# Nanobody mutations at the surface of an iron-sulfur cluster assembly accessory protein

The target is an iron-sulfur cluster assembly accessory protein from Hyphomicrobiales. Its site combines one face of a helix, neighboring strands and a loop, with acidic residues bordering a hydrophobic patch. The binder is a 125-residue nanobody. All structures and effects described here are computed rather than measured, and real binding may differ.

Target sequence: MNFTITPAAEKFVRLMLRADGGATSGFRLAVTPGGCSGLSADIAVLPAPSAGDAIVERNGVRFFLPAESRLLLDGVTIDFADTPAQTGLVFRDPKARSCSSHG

Starting nanobody sequence: DVQLVESGGGLVQPGGSLRLSCAASGFNFRYTVIGWFRQAPGKEREFIGAINVVIGRIYYADSEQGRFTISRDNSKNTLYLQMNSLRPEDTAVYYCAKNKNVPFFPLDEENYGYWGQGTLVTVSS

A model of the two together, with the target as the first chain:
């Protein structure tokens, strides 16, 4: 799987790993399809991967990715947003078809 | 298990102040959007405000500007609502709630997936 993380998203993830992680900890992304809303994810800092997770490193950041997340993240850019409507990690997926802004 | 437990409600006279607390457990408090809602008798639940705890950004409902202040203490995993200049129309059950997963949607009640049981605030002479 190929995914990219922007500097802004990486900074967020690194802050969480420093705050809550130990030497073996990783950032777990349990990604689910969101239809018109796009991808969403449960996130956690965990000391070890869960059963079935892959350990994936990007820019020195350790991720724990369940099988479905590894499929859904292919070609995705993980970015960070900070607007009144939407904040935190966001997923920019070129494979997803956007719904129109009105429907 | 995610738990949100509100406290600090009670009876207060008009013009008075209260500080509500929301003790959070079962999730990483530092990765969340968490906020306050209220529901007055016979009314729909109303958004008050929320904080993105990661970056410290606070979002208030347009209607609550100036009297209510949101803060938190990361070391105690606790969210606060400071309410000043209370009026009888502020009488309600006050709820703490957190967003489900990323991306977070701080203004959208549908994206708050975990709720406390509420604390009653009564503003009366």

Numbering is sequential along each chain and follows no antibody scheme. In the starting model, the binder's CDR1 loop meets the target helix at M16 and D20, and CDR2 reaches target F12, F80, D82 and T87. CDR3 lies between the target strand around A41 and the segment from P84 to F91. Each mutant is built on and compared with the current lead, initially the starting nanobody.

## P106Q

The P106Q variant is predicted to engage the target less strongly than the current lead. In CDR3, P106 rests against target T87, whereas the glutamine mutant cannot be placed reliably on the target. Proline restricts the backbone, so it may help hold the loop in shape. It is retained.

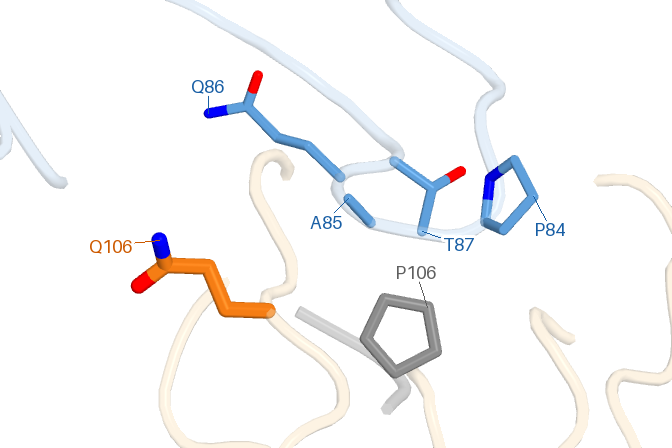
P106Q laid onto the earlier pose near target P84, A85, Q86 and T87, with the old side chain gray, the new one orange and target residues blue. Each close-up shows one of several predicted models, with close polar atoms joined by dashes; the description keeps to bonds found in a majority of the models.

## L107Y

In mutant L107Y, predicted binding is essentially preserved. Leucine and tyrosine at this CDR3 position both lie against target P84. The proline ring offers a small nonpolar surface that either side chain can apparently cover, and the tyrosine hydroxyl finds no partner on the target. The lead keeps leucine.

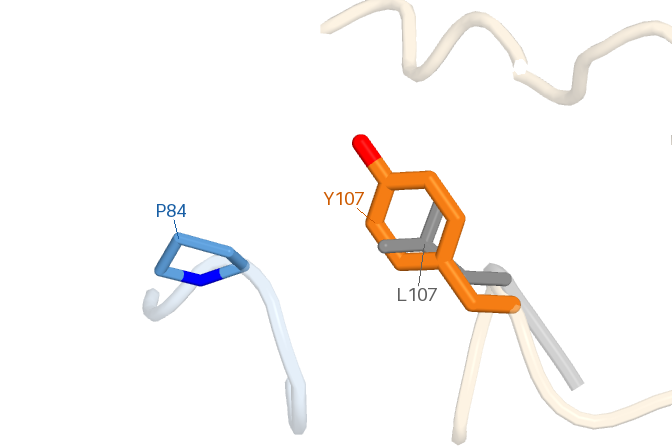
L107Y beside target P84.

## V102S

The V102S variant underperforms the current lead in modelled binding. In CDR3, V102 forms a backbone hydrogen bond with target A41 and nestles among A41, I43, L89 and F91. Serine keeps that bond and adds one to the L89 backbone, but retains side-chain packing only with I43. New contacts from binder Y31 and Y59 do not compensate, suggesting that this hydrophobic pocket needs a nonpolar occupant. Valine stays.

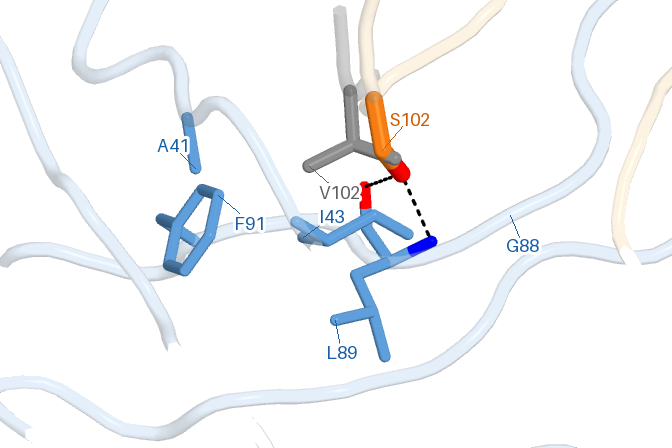
V102S among target A41, I43, G88, L89 and F91.

## Y31I

Were the binder to take on Y31I, the expected result would be no appreciable change in binding. In CDR1, Y31 contacts M16 of the target helix, and isoleucine contacts both M16 and A44. Binder I55 also gains contact with target F12, and binder Y59 a hydrogen bond to target T87. These additions bring no net advantage, and the mutation is set aside.

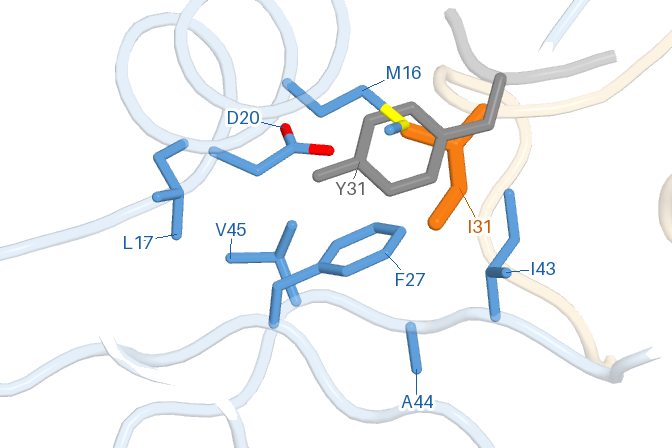
Y31I with nearby target residues, including M16, D20 and A44.

## Y31T

Computed for Y31T: much tighter binding to the target. Threonine keeps the contact that tyrosine makes with target M16. Elsewhere, binder V54 reaches target L15, binder I55 reaches F12, and binder Y59 hydrogen-bonds to T87.

A small, partly polar side chain may sit more comfortably against a helix that presents both M16 and the charged D20. However, Y31I gains the same F12 and T87 contacts without benefit, so the contacts do not fully explain the size of the effect. Y31T becomes the current lead.

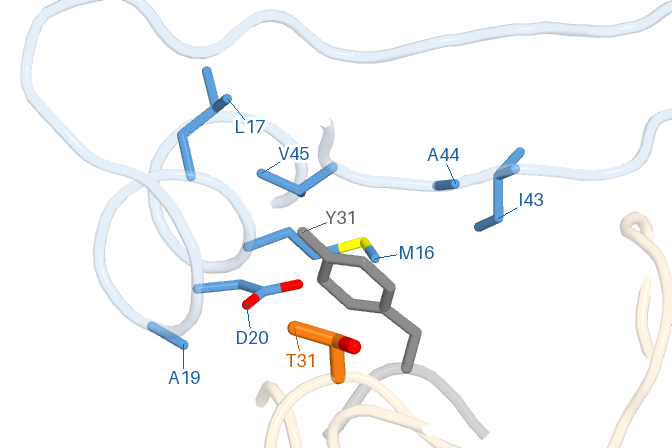
Y31T with nearby target residues, including M16, A19, D20 and I43.

## N101G

The N101G variant is predicted to engage the target about as strongly as the current lead. In CDR3, N101 only grazes target S40, A41 and D42, and glycine remains marginally in contact with the last two. The asparagine side chain therefore seems to contribute little. Packing of binder N28 against target D20 and of binder Y59 against T87 lapses without evident cost. The lead is unchanged.

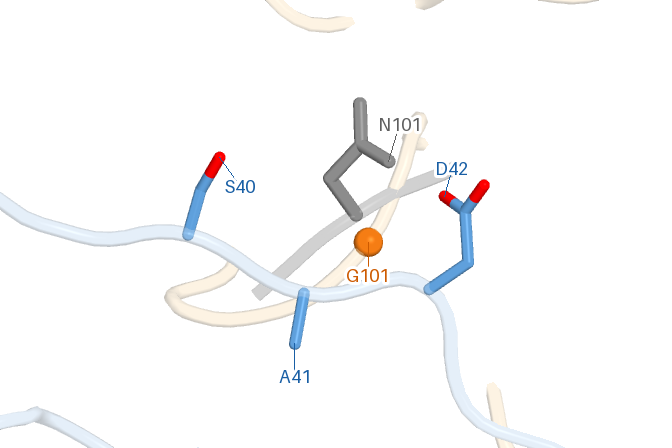
N101G beside target S40, A41 and D42.

## F104I

In mutant F104I, predicted binding is greatly diminished. Both residues at this CDR3 position form a backbone hydrogen bond with target T87, and isoleucine even adds packing there, so the contacts do not account for the loss. One possibility is that the aromatic ring supports the loop in a way that a β-branched aliphatic side chain cannot. Phenylalanine is kept.

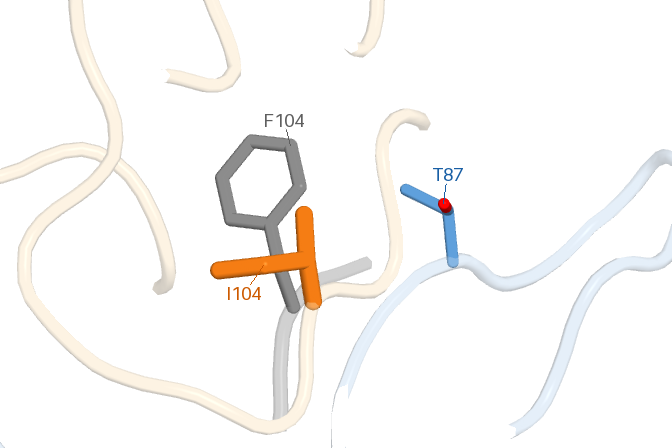
F104I beside target T87.

## N52Y/V102Y/L107F

The N52Y/V102Y/L107F variant falls far short of the current lead in modelled binding. In the lead, N52 of CDR2 hydrogen-bonds to target T87, binder V102 fills the hydrophobic pocket, and binder L107 brushes target P84. The mutant has no dependable docked arrangement. Tyrosine could crowd the pocket or disrupt the bond to T87, but no single mutation can be blamed, and none is carried forward.

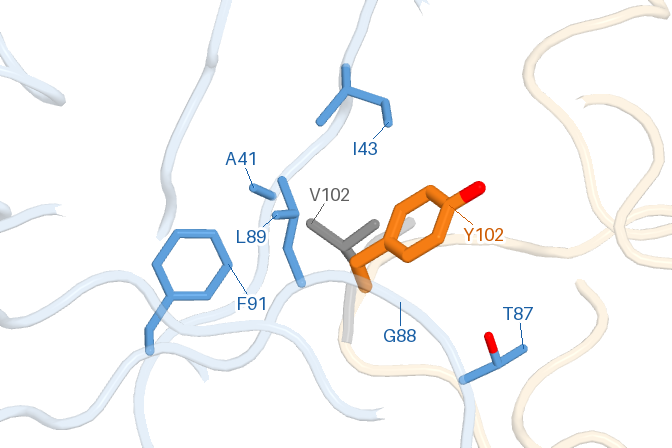
V102Y with target A41, I43, T87, G88, L89 and F91.

## R57Y/N101L/V102M

Were the binder to take on R57Y/N101L/V102M, the expected result would be a large loss of binding. In CDR2, R57 forms a salt bridge with target D82, a residue that the neutral tyrosine scarcely reaches. Binder L101 lies more closely along target S40 to D42 than asparagine does. Binder M102 keeps the backbone bond to target A41 but trades packing with A41 and F91 for F12 and G88. The lost charge pair and the altered pocket fit are both plausible causes, and the set is dropped.

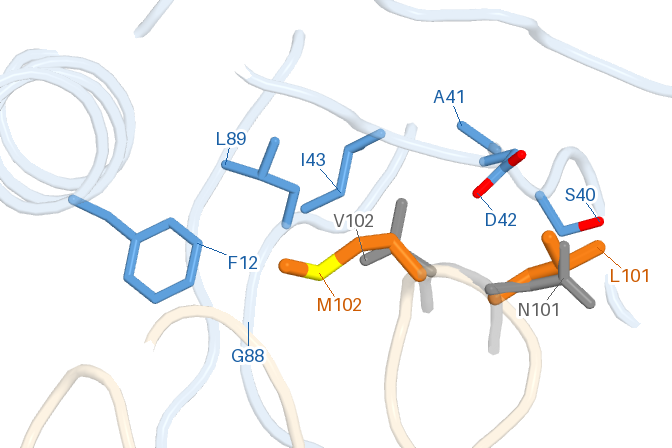
V102M and N101L with target F12, S40, A41, D42, I43, G88 and L89.

## Y59A

Computed for Y59A: much weaker binding to the target. In CDR2, Y59 hydrogen-bonds to target D82 and T87 while lying against T83, P84 and T87. With alanine, the binder's position becomes uncertain. A methyl group replaces neither the ring nor the hydroxyl, which together probably anchor the binder to this target loop. Tyrosine remains.

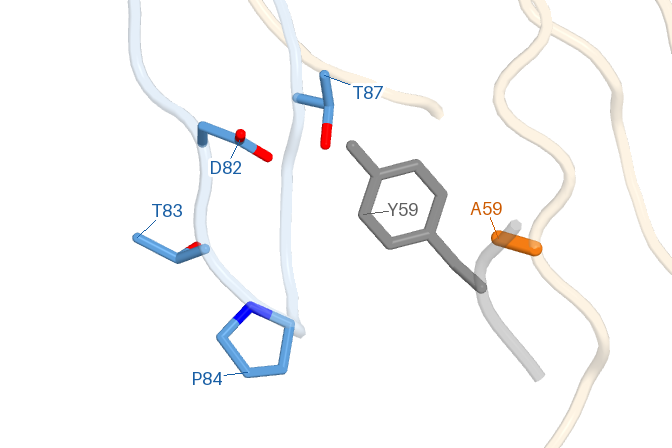
Y59A with target D82, T83, P84 and T87.

## P103I

The P103I variant is predicted to engage the target far less strongly than the current lead. In CDR3, P103 contacts target S40, V90 and F91. Isoleucine instead meets A41, I43 and L89, the pocket used by binder V102, which loses its backbone bond and packing with A41. Proline thus appears to keep its neighbor aligned with the target strand, and it is retained.

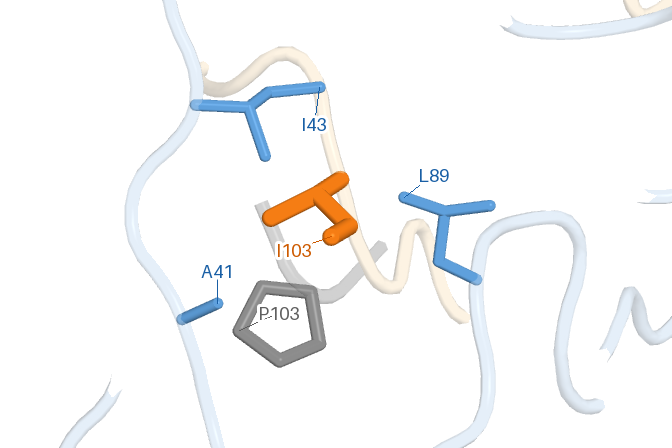
P103I near target A41, I43 and L89, with the old binder laid onto the new pose.

## P103M

In mutant P103M, predicted binding is sharply diminished. Methionine also leaves the proline's partners, contacting target F12, A41, I43 and L89, and the binder shifts on the site. New contacts arise with target M16, A19 and A85, but binder N52 loses its hydrogen bond to T87, and binder N28 and I55 lose packing against the helix. Both substitutions at 103 suggest that hydrophobicity cannot replace proline's geometry. The lead stands.

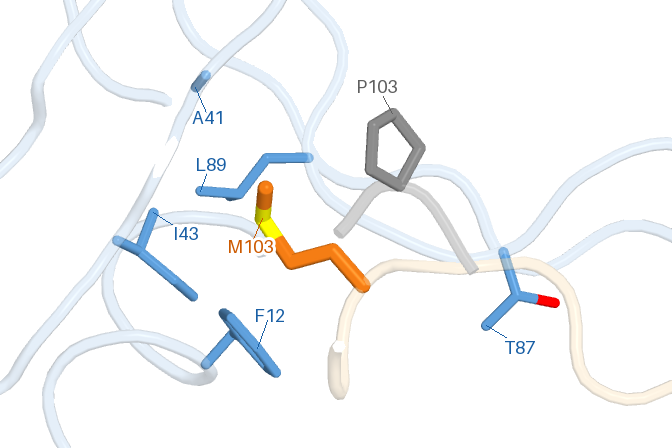
P103M near target F12, A41, I43, T87 and L89, with the old binder laid onto the new pose.

## V102N

The V102N variant underperforms the current lead by a wide margin in modelled binding. Asparagine still contacts target I43 and L89 and hydrogen-bonds to the L89 backbone, but lacks valine's backbone bond to A41 and its packing with A41 and F91. A new bond from binder N101 to the target I43 backbone does not compensate. As with serine, a polar group seems poorly suited to this pocket, and valine is kept.

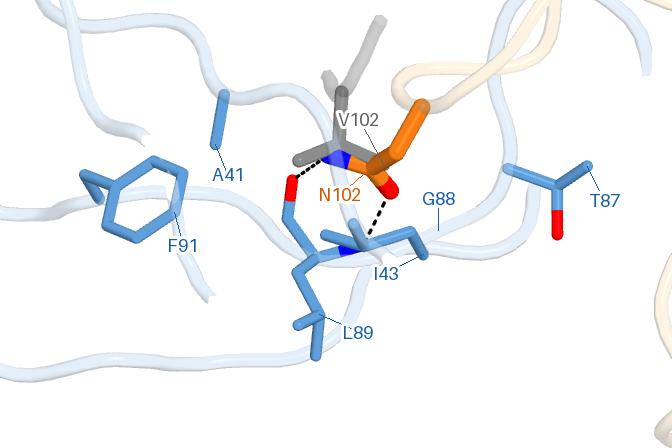
V102N among target A41, I43, T87, G88, L89 and F91.

## F105R

Were the binder to take on F105R, the expected result would be an improvement in binding. In CDR3, F105 leans on target Q86, whereas arginine only skims A85 and Q86 and forms no salt bridge. Direct contacts do not explain the gain. A charged side chain may suit this polar edge better than a phenyl ring, or complement the site's acidic residues from a distance. F105R joins Y31T in the current lead.

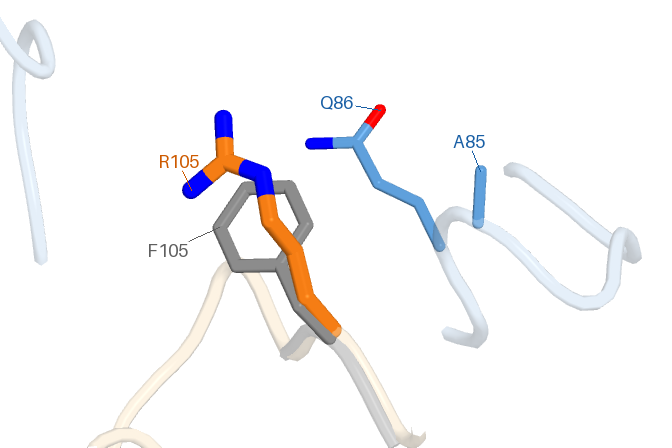
F105R beside target A85 and Q86.

## I34M

Computed for I34M: essentially unaltered binding to the target. Neither residue at this CDR1 position makes a persistent target contact. Binder P103 gains contact with target S40 while binder P106 loses contact with Q86. The result is consistent with a conservative exchange outside the interface, and the mutation is not adopted.

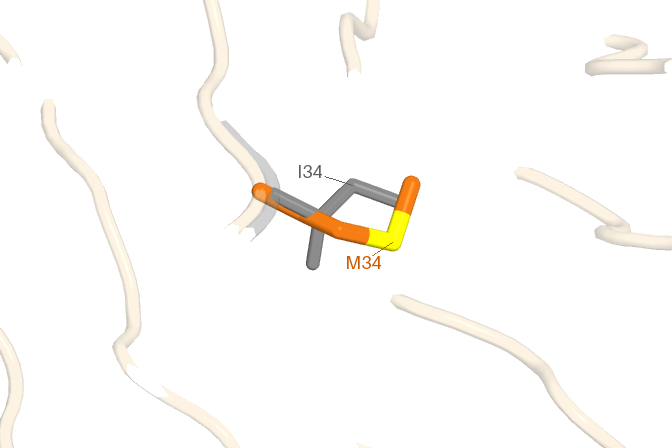
I34M, with no target residue close enough to be drawn.

## N28S/T32S/N101R

The N28S/T32S/N101R variant is predicted to engage the target more strongly than the current lead. Where binder N101 hardly reaches the target strand, arginine lies along S40, A41 and D42, forms a salt bridge with D42, and hydrogen-bonds to target T32 and to the side chain and backbone of S40.

In CDR1, S28 keeps the hydrogen bond to target D20 but gives up asparagine's packing there and its bond to the A19 backbone. Binder position 32 has no lasting target contact before or after, while binder T31 gains a hydrogen bond to D20. Arginine's reach and charge offer the most visible explanation, although its contribution is not isolated. All three mutations enter the current lead.

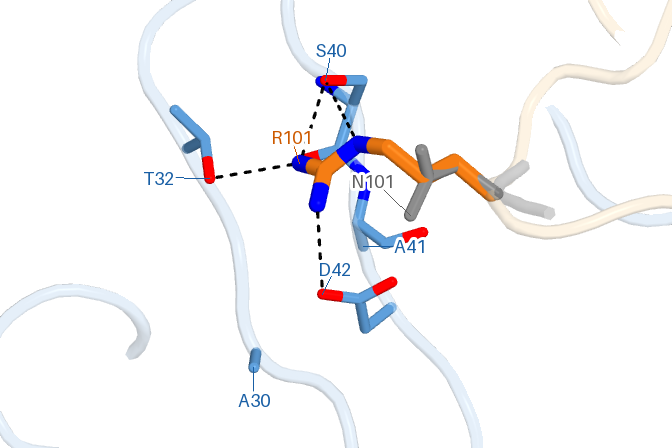
N101R with target A30, T32, S40, A41 and D42.

## F104L

In mutant F104L, predicted binding is diminished. Like isoleucine, leucine preserves the backbone bond to target T87 and adds packing against it, so the contacts again leave the loss unexplained. Because leucine is not β-branched, the missing aromatic ring is the likelier common cause. The lead keeps phenylalanine.

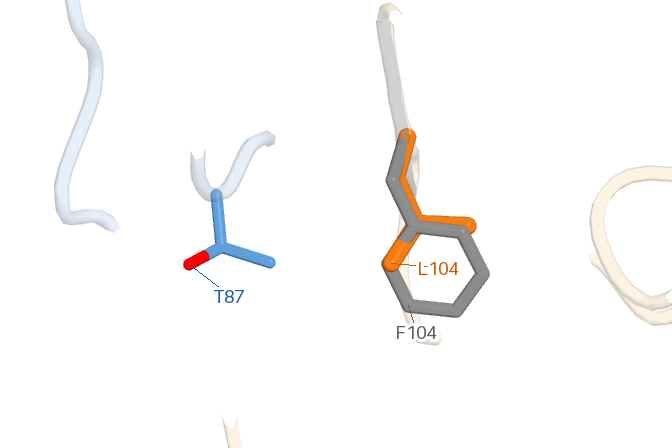
F104L beside target T87.

## F104Y

The F104Y variant parallels the current lead in modelled binding. Tyrosine keeps the backbone bond to target T87 and also reaches I43. Binder L107 gains a backbone bond to target P84, while binder T31 loses its contacts with D20 and binder I55 its contact with F80. Set beside the aliphatic substitutions, this supports a preference for an aromatic ring at 104. With no clear gain, the lead is unchanged.

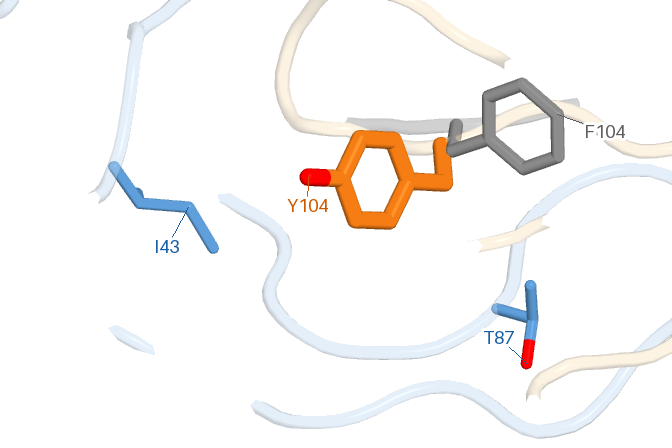
F104Y with target I43 and T87.

## N52D/R105N/L107Y

Were the binder to take on N52D/R105N/L107Y, the expected result would be a severe loss of binding. Binder D52 lacks asparagine's hydrogen bond to target T87 and makes only glancing contact with F12. Binder N105 gains a bond to the target A85 backbone, while Y107 meets target P84 more loosely than leucine does.

L107Y alone is neutral in an earlier background, which points tentatively to the other two mutations. Both make the binder more negative opposite an acidic site, but their effects cannot be separated. The set is not adopted.

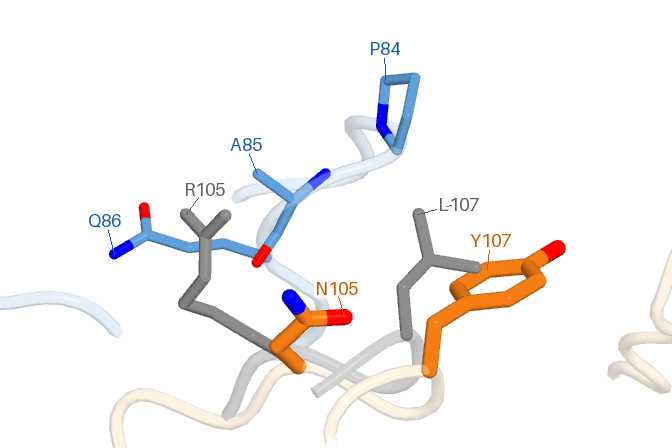
R105N and L107Y with target P84, A85 and Q86.

## N28S/Y31T/T32S/N101R/F105R

The best design overall carries N28S/Y31T/T32S/N101R/F105R. It is predicted to bind far better than the starting nanobody, and its interface is modelled with confidence.

Final nanobody sequence: DVQLVESGGGLVQPGGSLRLSCAASGFSFRTSVIGWFRQAPGKEREFIGAINVVIGRIYYADSEQGRFTISRDNSKNTLYLQMNSLRPEDTAVYYCAKNKRVPFRPLDEENYGYWGQGTLVTVSS

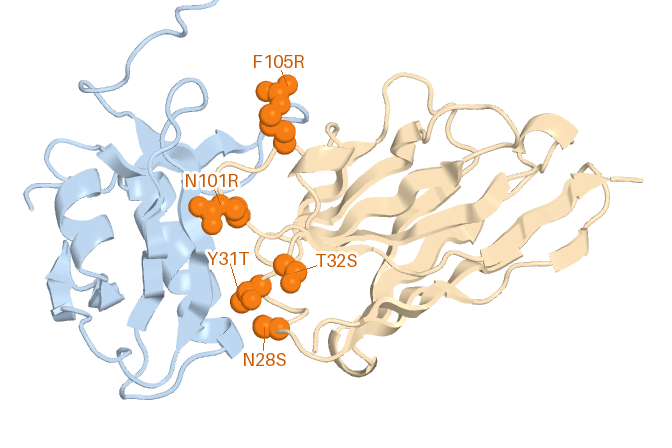
The whole final complex, with the target pale blue, the binder pale orange and the side chains that differ from the start as orange spheres.

At the center of the interface, the predictions favor a compact nonpolar valine at binder position 102, bonded to the backbone of target A41 and enclosed by I43, L89 and F91. Around it they favor prolines at 103 and 106 and an aromatic residue at 104, probably to maintain the shape of CDR3. In CDR2, they favor Y59 against the target stretch from D82 to T87. Binder N52 and R57 supply a hydrogen bond and a salt bridge there, although each is varied only in combination.

At the margins, the predictions favor a small polar threonine at binder position 31 and arginine at 105. Arginine at 101, facing target D42, is favored together with serines at binder positions 28 and 32. Positions 34 and 107 tolerate the single exchanges examined. The models argue against polar residues at 102, replacement of either proline, aliphatic residues at 104 and truncation of Y59. Less directly, they also argue against larger residues at 102 and against making the binder more negative opposite this acidic site.